Side-chain substitutions in an antibody Fv against a putative addiction module antidote protein

The site on this target, a putative addiction module antidote protein, poses a mixed chemical problem. Its helices set acidic side chains, which are costly to remove from water, among alanines and aromatic rings, and loops border them. A binder must accommodate charged and nonpolar groups within one small area.

Target sequence: MVKASTKKSGNTKTTPYDVSEHLRTPEEMAAYLDAWFEEAPEDAAGIARALGDIARAKGMSQVAKDAGLSRESLYRALSAGGNPSFATVLKVAKALGVRLHAQALPSGV

Starting Fv: VH: QVQLVQSGAEVKKPGSSVKVSCKASGYTFTSHKMHWVRQAPGQGLEWIGVINPEDGKIAYNQKFKGRATITADKSTSTAYMELSSLRSEDTAVYYCARLNFLRDFPPLGLDVWGQGTLVTVSS VL: QIQLTQSPSSLSASVGDRVTITCSASSSINSLYWYQQKPGKAPKAWIYKTKFLFSGVPSRFSGSGSGTDYTLTISSLQPEDFATYYCQQRIEGLSTFGGGTKVEIK

Computed backbone of the complex, before any changes:
Amino acid sequence: MVKASTKKSGNTKTTPYDVSEHLRTPEEMAAYLDAWFEEAPEDAAGIARALGDIARAKGMSQVAKDAGLSRESLYRALSAGGNPSFATVLKVAKALGVRLHAQALPSGV
Amino acid sequence: QVQLVQSGAEVKKPGSSVKVSCKASGYTFTSHKMHWVRQAPGQGLEWIGVINPEDGKIAYNQKFKGRATITADKSTSTAYMELSSLRSEDTAVYYCARLNFLRDFPPLGLDVWGQGTLVTVSS
Amino acid sequence: QIQLTQSPSSLSASVGDRVTITCSASSSINSLYWYQQKPGKAPKAWIYKTKFLFSGVPSRFSGSGSGTDYTLTISSLQPEDFATYYCQQRIEGLSTFGGGTKVEIK
Repeated sequence: MVKASTKKSGNTKTTPYDVSEHLRTPEEMAAYLDAWFEEAPEDAAGIARALGDIARAKGMSQVAKDAGLSRESLYRALSAGGNPSFATVLKVAKALGVRLHAQALPSGV
Repeated sequence: QVQLVQSGAEVKKPGSSVKVSCKASGYTFTSHKMHWVRQAPGQGLEWIGVINPEDGKIAYNQKFKGRATITADKSTSTAYMELSSLRSEDTAVYYCARLNFLRDFPPLGLDVWGQGTLVTVSS
Repeated sequence: QIQLTQSPSSLSASVGDRVTITCSASSSINSLYWYQQKPGKAPKAWIYKTKFLFSGVPSRFSGSGSGTDYTLTISSLQPEDFATYYCQQRIEGLSTFGGGTKVEIK
């Protein structure tokens, strides 16, 4: 469960928005992560924070255990300014129940 | 409050050009891509193109390549779409629409639309 | 460039009916977006990533699909659902819309 309400400027609605309300199933979690790849594929920090959002929704202590990481290491890796190794990303993705797949980019992009 | 306010309706002759403006407010202009979409009377939505105001990268619908020019002015938080060599078939409502890209808001779609600018092309 | 074909172009149904709208892509796509538009108004974002509802969209709406074939379903049509629905795809800066499906209430 997300521990604190988060708000961002640029939201078109005035009500508080908690991303955890949309991250309740593995399918919702995968769709959230995929949206980051679709719209900001080169934003490594943003994608790491998105993995962190999913991990907080599932429970940071449990995700750290399943990934074989300390809770502290997981928090640091997936925080703002984090730059996790690819090995860490793979461990976290597996712990989140997310399978990564490769897809060819369309020509001209 | 996030708003996109477009320039007013225009009447143009065939062969001329039109430039529609879209002024953004209530958010950081360079943090979101801006799309342009048109709708001819009684017809569906037609995508024209997109600009990323941060880096100026643009993509166009192939149909409009060579006739459409999309630009953005960071200093005024305003996006522009210019369409040249106008024909009667270009009569439409032209919309700007912001791509919602917030890390805490999982729906990624065209969430805020301008009010539309009617461009009428007649002889 | 990917073409999206919506079917039907229009339909007429009664309150309470189950309504299904299809959107077919000319080549495989990863996911699809849906928009609702009422006469005289700008479109509203409705469904993202094929099956997830935007905030405020009633739960009677659902989306599904993969590859080239996608659907939007209204489980029990209501009078406020009278609108035109458009599908959209986006791939790294390029986009297309389907031709639209107008839903009319009998």

All structures and binding effects here are predictions from evaluating modelled interfaces, not measurements. Binder residues are marked HC (heavy chain) or LC (light chain), and numbering is sequential along each chain. Each mutant is built on, and compared with, the best design so far, called the template.

HC Arg98→Gln is predicted to bind more weakly than the starting Fv. This arginine, at the base of CDR-H3, has no persistent contact with the target, and the mutant cannot be placed reliably. Direct contacts do not explain the loss, although the arginine may support the loop's shape.

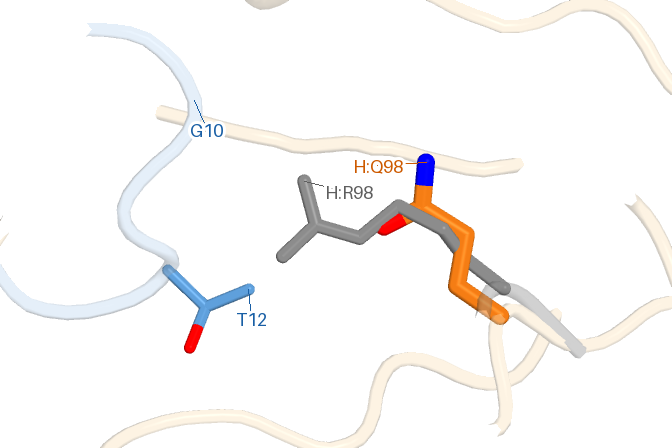
HC Arg98→Gln is overlaid on the template's pose near target Gly10 and Thr12, with the old side chain gray, the new one orange and target residues blue. These views use one predicted model apiece and draw its polar contacts as dashes; a bond that most other predictions lack is treated as absent in the text.

With LC Lys49→Asn, predicted affinity decreases. The CDR-L2 lysine rests against target Ala31 and forms salt bridges with target Asp34 and Glu38. The mutant's binding mode is uncertain, but a short, neutral amide is unlikely to replace a long cation that reaches both carboxylates.

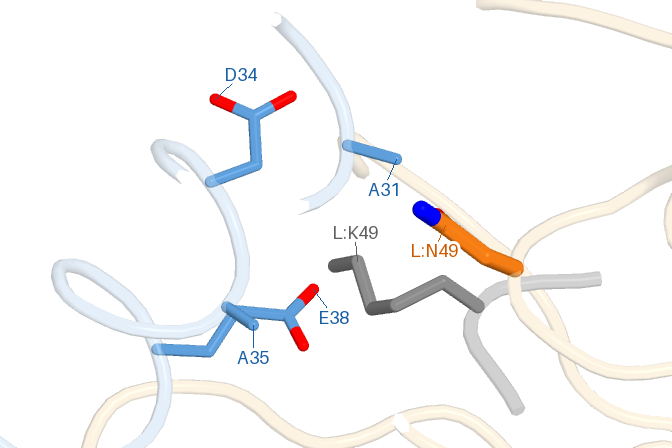
LC Lys49→Asn is shown with target Ala31, Asp34, Ala35 and Glu38.

HC Leu99→Val/HC Leu108→Arg/LC Ser31→Phe is predicted to impair binding. In the template, both CDR-H3 leucines lie against target Glu39, HC Leu108 also covers target Ala35, and LC Ser31 grazes target Glu38. No dependable complex emerges for the mutant. Lost nonpolar packing or crowding by the larger side chains could be responsible, but the substitutions cannot be judged separately.

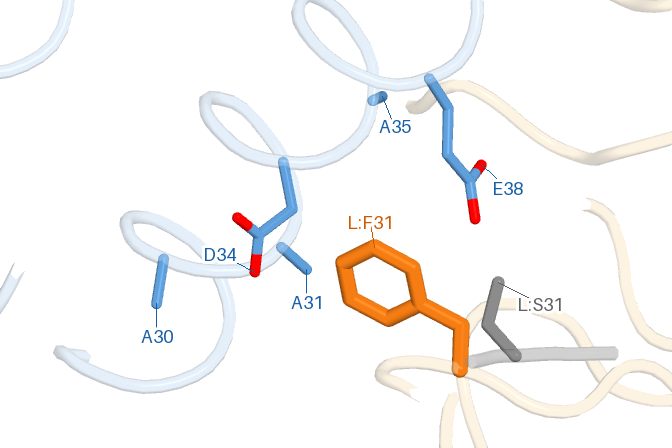
LC Ser31→Phe is shown with target Ala30, Ala31, Asp34, Ala35 and Glu38.

HC Leu102→Pro is predicted to bind far more tightly and becomes the template. The leucine has no lasting target contact, whereas the proline sits against target Trp36. HC Phe105 also gains contact with target Tyr32, and HC Leu108 with target Glu38, while LC Phe52 and LC Glu92 give up some packing. Proline rings pair well with aromatic faces, and this compact residue may also favor a CDR-H3 turn that presents its neighbors to the helix.

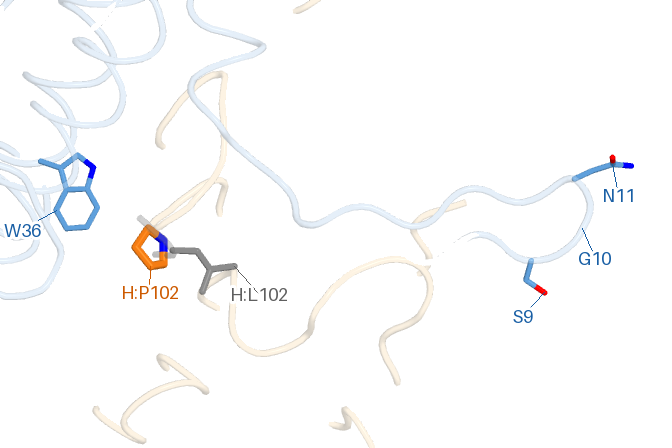
HC Leu102→Pro is shown with target Ser9, Gly10, Asn11 and Trp36.

LC Phe54→Ala leaves predicted affinity about the same and is not adopted. Neither side chain at this CDR-L2 position engages the target consistently. Other contacts come and go without net effect, so the ring appears dispensable.

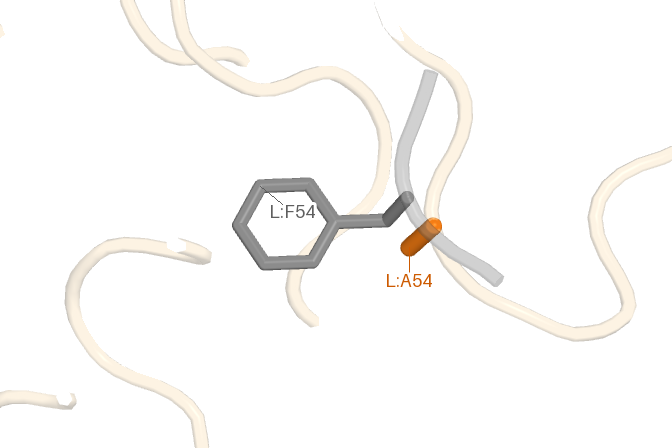
LC Phe54→Ala is shown with no target residue close enough to draw.

LC Glu92→Tyr also makes little difference to predicted binding, and the template stands. Both residues contact target Pro41 and form a backbone-to-backbone hydrogen bond with target Glu38, while tyrosine additionally reaches target Val109. A main-chain bond needs no particular side chain, which may explain the tolerance at this CDR-L3 position.

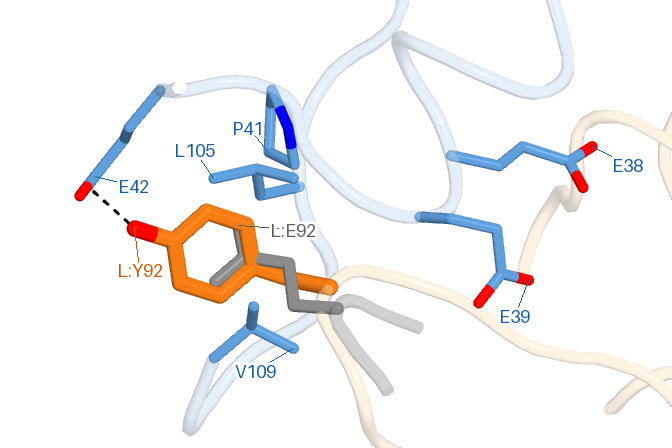
LC Glu92→Tyr is shown with target residues including Glu38, Pro41 and Val109.

For HC Pro102→Leu/HC Asp104→Leu/LC Asn30→Leu, predicted affinity decreases. HC Leu102 now touches target Ala35, Trp36 and Glu39, but the adjacent HC Phe101 loses target Trp36 and Ala40. HC Leu104 stays against target Tyr17 without the aspartate's hydrogen bond, and LC Leu30 forfeits the asparagine's hydrogen bonds to target Asp34 and Glu38. Removing the proline probably contributes, given its effect alone, and the lost polar bonds may add to the cost.

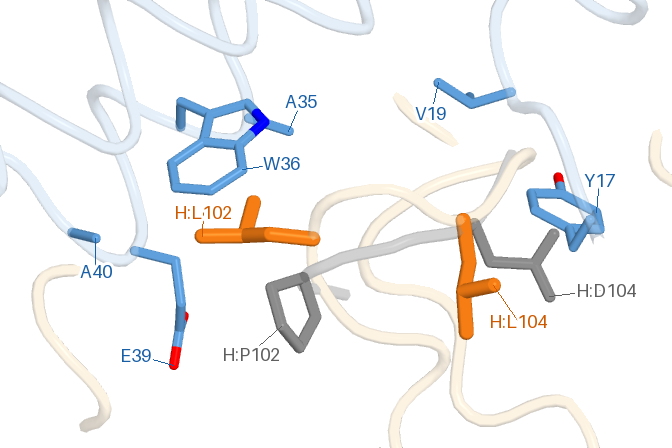
HC Pro102→Leu/HC Asp104→Leu is shown with target residues including Tyr17, Ala35, Trp36 and Glu39.

The LC Lys49→Tyr mutant is predicted to bind more weakly. Tyrosine keeps the contact with target Ala31 and hydrogen-bonds to target Asp34, but the salt bridges disappear. The Fv shifts, and target Glu38 loses its hydrogen bonds to LC Ser31, LC Tyr33 and the LC Glu92 backbone. Since both a small and a large neutral residue fall short here, the positive charge is probably what matters.

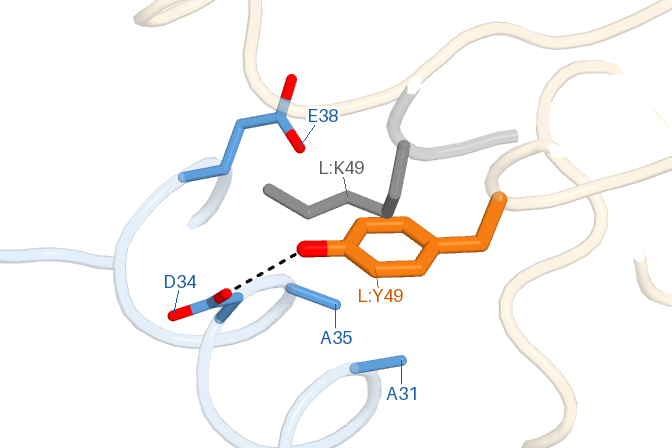
LC Lys49→Tyr is shown with target Ala31, Asp34, Ala35 and Glu38.

HC Ile58→Thr/HC Pro102→Gly/HC Leu108→Phe is predicted to bind about as well as the template, which is retained. HC position 58 has no regular target partner in either form. The glycine only brushes target Tyr32 and Trp36, while HC Phe108 keeps target Ala35 and Glu39 and exchanges target Glu38 for Trp36. Glycine may permit the same turn as proline, or the new ring may compensate for lost packing; this mutant cannot distinguish the two.

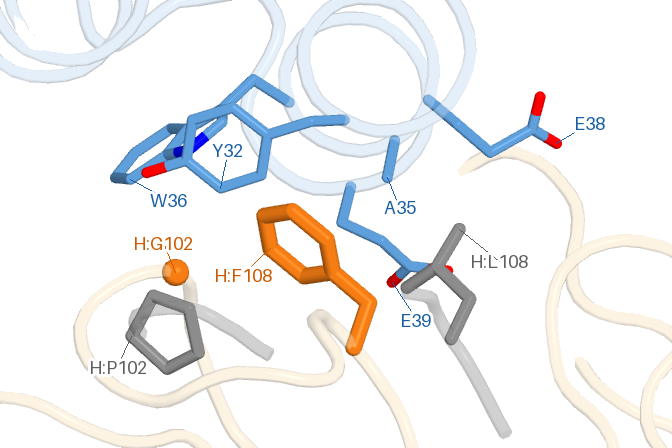
HC Pro102→Gly/HC Leu108→Phe is shown with target Tyr32, Ala35, Trp36, Glu38 and Glu39.

Predicted affinity is essentially unchanged by LC Ile29→Leu, which is not carried forward. The CDR-L1 isoleucine skims target Gln103, and leucine adds only a glancing contact with target Pro106. Exchanging these isomers alters little chemistry at the edge of the interface.

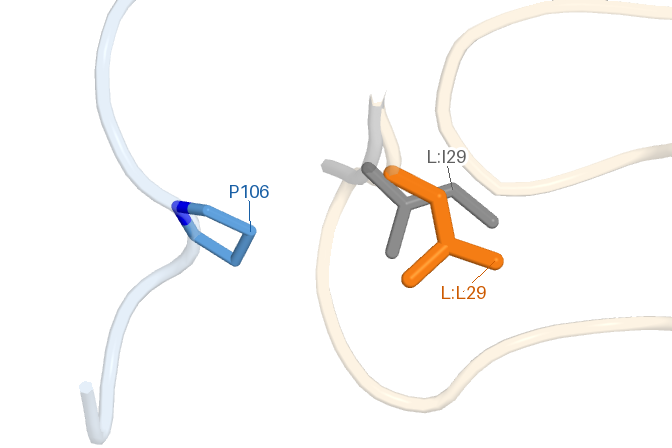
LC Ile29→Leu is shown with target Pro106.

HC Phe101→Tyr/LC Ser28→Asn/LC Tyr33→Arg is predicted to impair binding severely. In the template, HC Phe101 nestles against target Trp36, Glu39 and Ala40, LC Tyr33 hydrogen-bonds to target Glu38, and LC Ser28 lightly touches target Gln103 and Pro106. The mutant has no reliable placement. Burying a new hydroxyl or disturbing the bond to target Glu38 could each be costly, but neither is isolated.

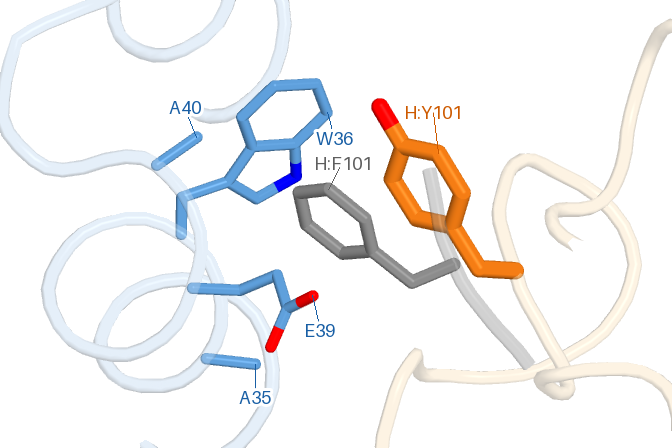
HC Phe101→Tyr is overlaid on the template's pose beside target Ala35, Trp36, Glu39 and Ala40.

With HC Phe101→Asp, predicted affinity decreases sharply. The substitution removes the ring that meets target Trp36 and Ala40 and would put a negative charge near target Glu39. Lost packing and charge repulsion are both plausible, although the mutant's complex is too uncertain to confirm either.

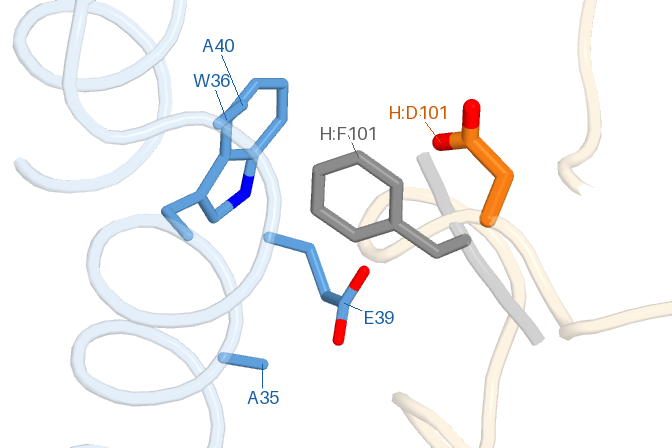
HC Phe101→Asp is shown with target Ala35, Trp36, Glu39 and Ala40.

LC Ile91→Phe is predicted to improve binding and joins the template. Both CDR-L3 side chains lie against target Pro106 and Val109, but a flat aromatic face may fit the proline better. Nearby, LC Arg90 gains a salt bridge with target Glu38, while LC Asn30 loses its hydrogen bond to target Asp34 and LC Glu92 releases target Glu38 and Pro41. The benefit may therefore be partly indirect.

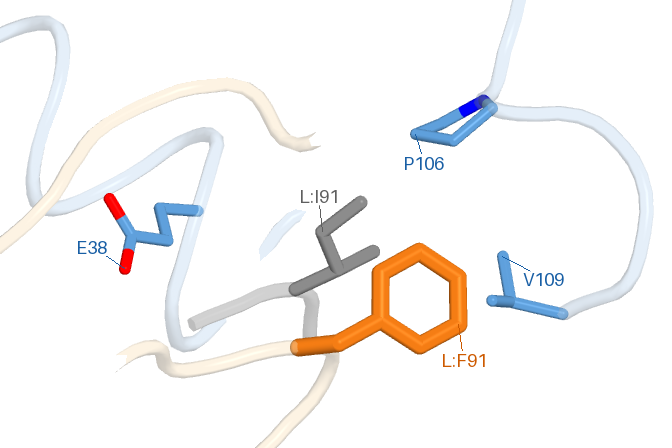
LC Ile91→Phe is shown with target Glu38, Pro106 and Val109.

For HC Ser31→Asp/LC Leu32→Ile/LC Phe54→Ala, predicted affinity increases, and all three substitutions are carried forward. None of these positions holds a target contact before or after, so local contacts do not explain the gain. The Fv repositions: HC Phe101 gains target Tyr32 and Ala35 while leaving Ala40, and HC Arg103 moves away from the like-charged target Arg49. HC Lys33 trades its salt bridge with target Glu39 for a hydrogen bond to that residue's backbone. LC Phe54→Ala alone is neutral on an earlier template, and no single substitution can be credited.

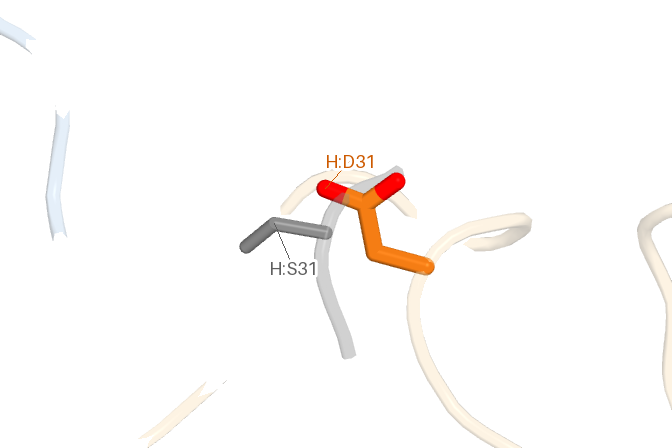
HC Ser31→Asp is shown with no target residue close enough to draw.

LC Lys51→Asn is predicted to bind more weakly, so the lysine stays. It lies along target Glu27, whereas asparagine makes no stable contact and the Fv shifts. Although no salt bridge is modelled here, the lysine's reach and charge probably suit this acidic stretch of helix.

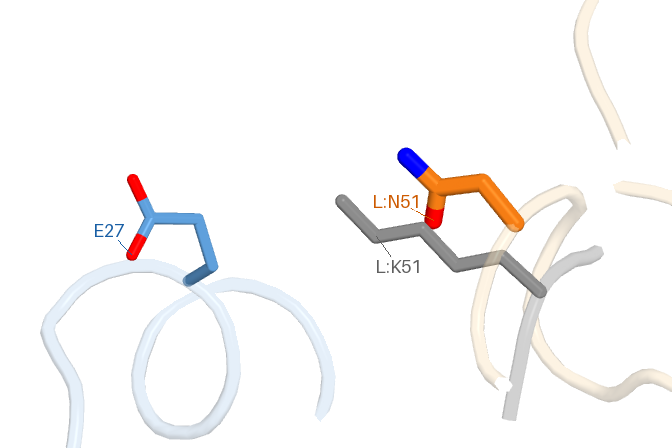
LC Lys51→Asn is shown with target Glu27.

The best design overall carries HC Ser31→Asp/HC Leu102→Pro/LC Leu32→Ile/LC Phe54→Ala/LC Ile91→Phe. It is predicted to bind far more tightly than the starting Fv, and its interface is modelled with moderate confidence.

Final Fv: VH: QVQLVQSGAEVKKPGSSVKVSCKASGYTFTDHKMHWVRQAPGQGLEWIGVINPEDGKIAYNQKFKGRATITADKSTSTAYMELSSLRSEDTAVYYCARLNFPRDFPPLGLDVWGQGTLVTVSS VL: QIQLTQSPSSLSASVGDRVTITCSASSSINSIYWYQQKPGKAPKAWIYKTKFLASGVPSRFSGSGSGTDYTLTISSLQPEDFATYYCQQRFEGLSTFGGGTKVEIK

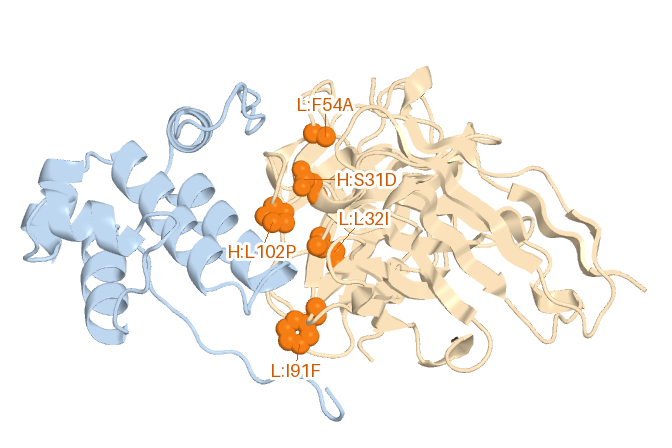
The final complex is shown with the target pale blue, the binder pale orange and the side chains that differ from the start as orange spheres.

The predictions favor a binder that meets the target's acids with cations and hydrogen-bond donors. The clearest case is LC Lys49, paired with target Asp34 and Glu38, followed by LC Lys51 beside target Glu27. LC Tyr33 at target Glu38, and LC Arg90 and HC Lys33 at target Glu39, complete this network in the model, though none is tested alone.

On the nonpolar surfaces, the predictions favor rings: phenylalanine at HC 101 and a compact, turn-forming proline at HC 102 against target Trp36, and phenylalanine at LC 91 against target Pro106. HC Phe105, never varied, covers target Val19, His22, Leu23 and Tyr32. LC positions 29, 54 and 92 tolerate the substitutions tried. The predictions argue against neutral replacements for the CDR-L2 lysines, an acid at HC 101, leucine at HC 102, and glutamine in place of HC Arg98, even though that arginine makes no consistent contact with the target.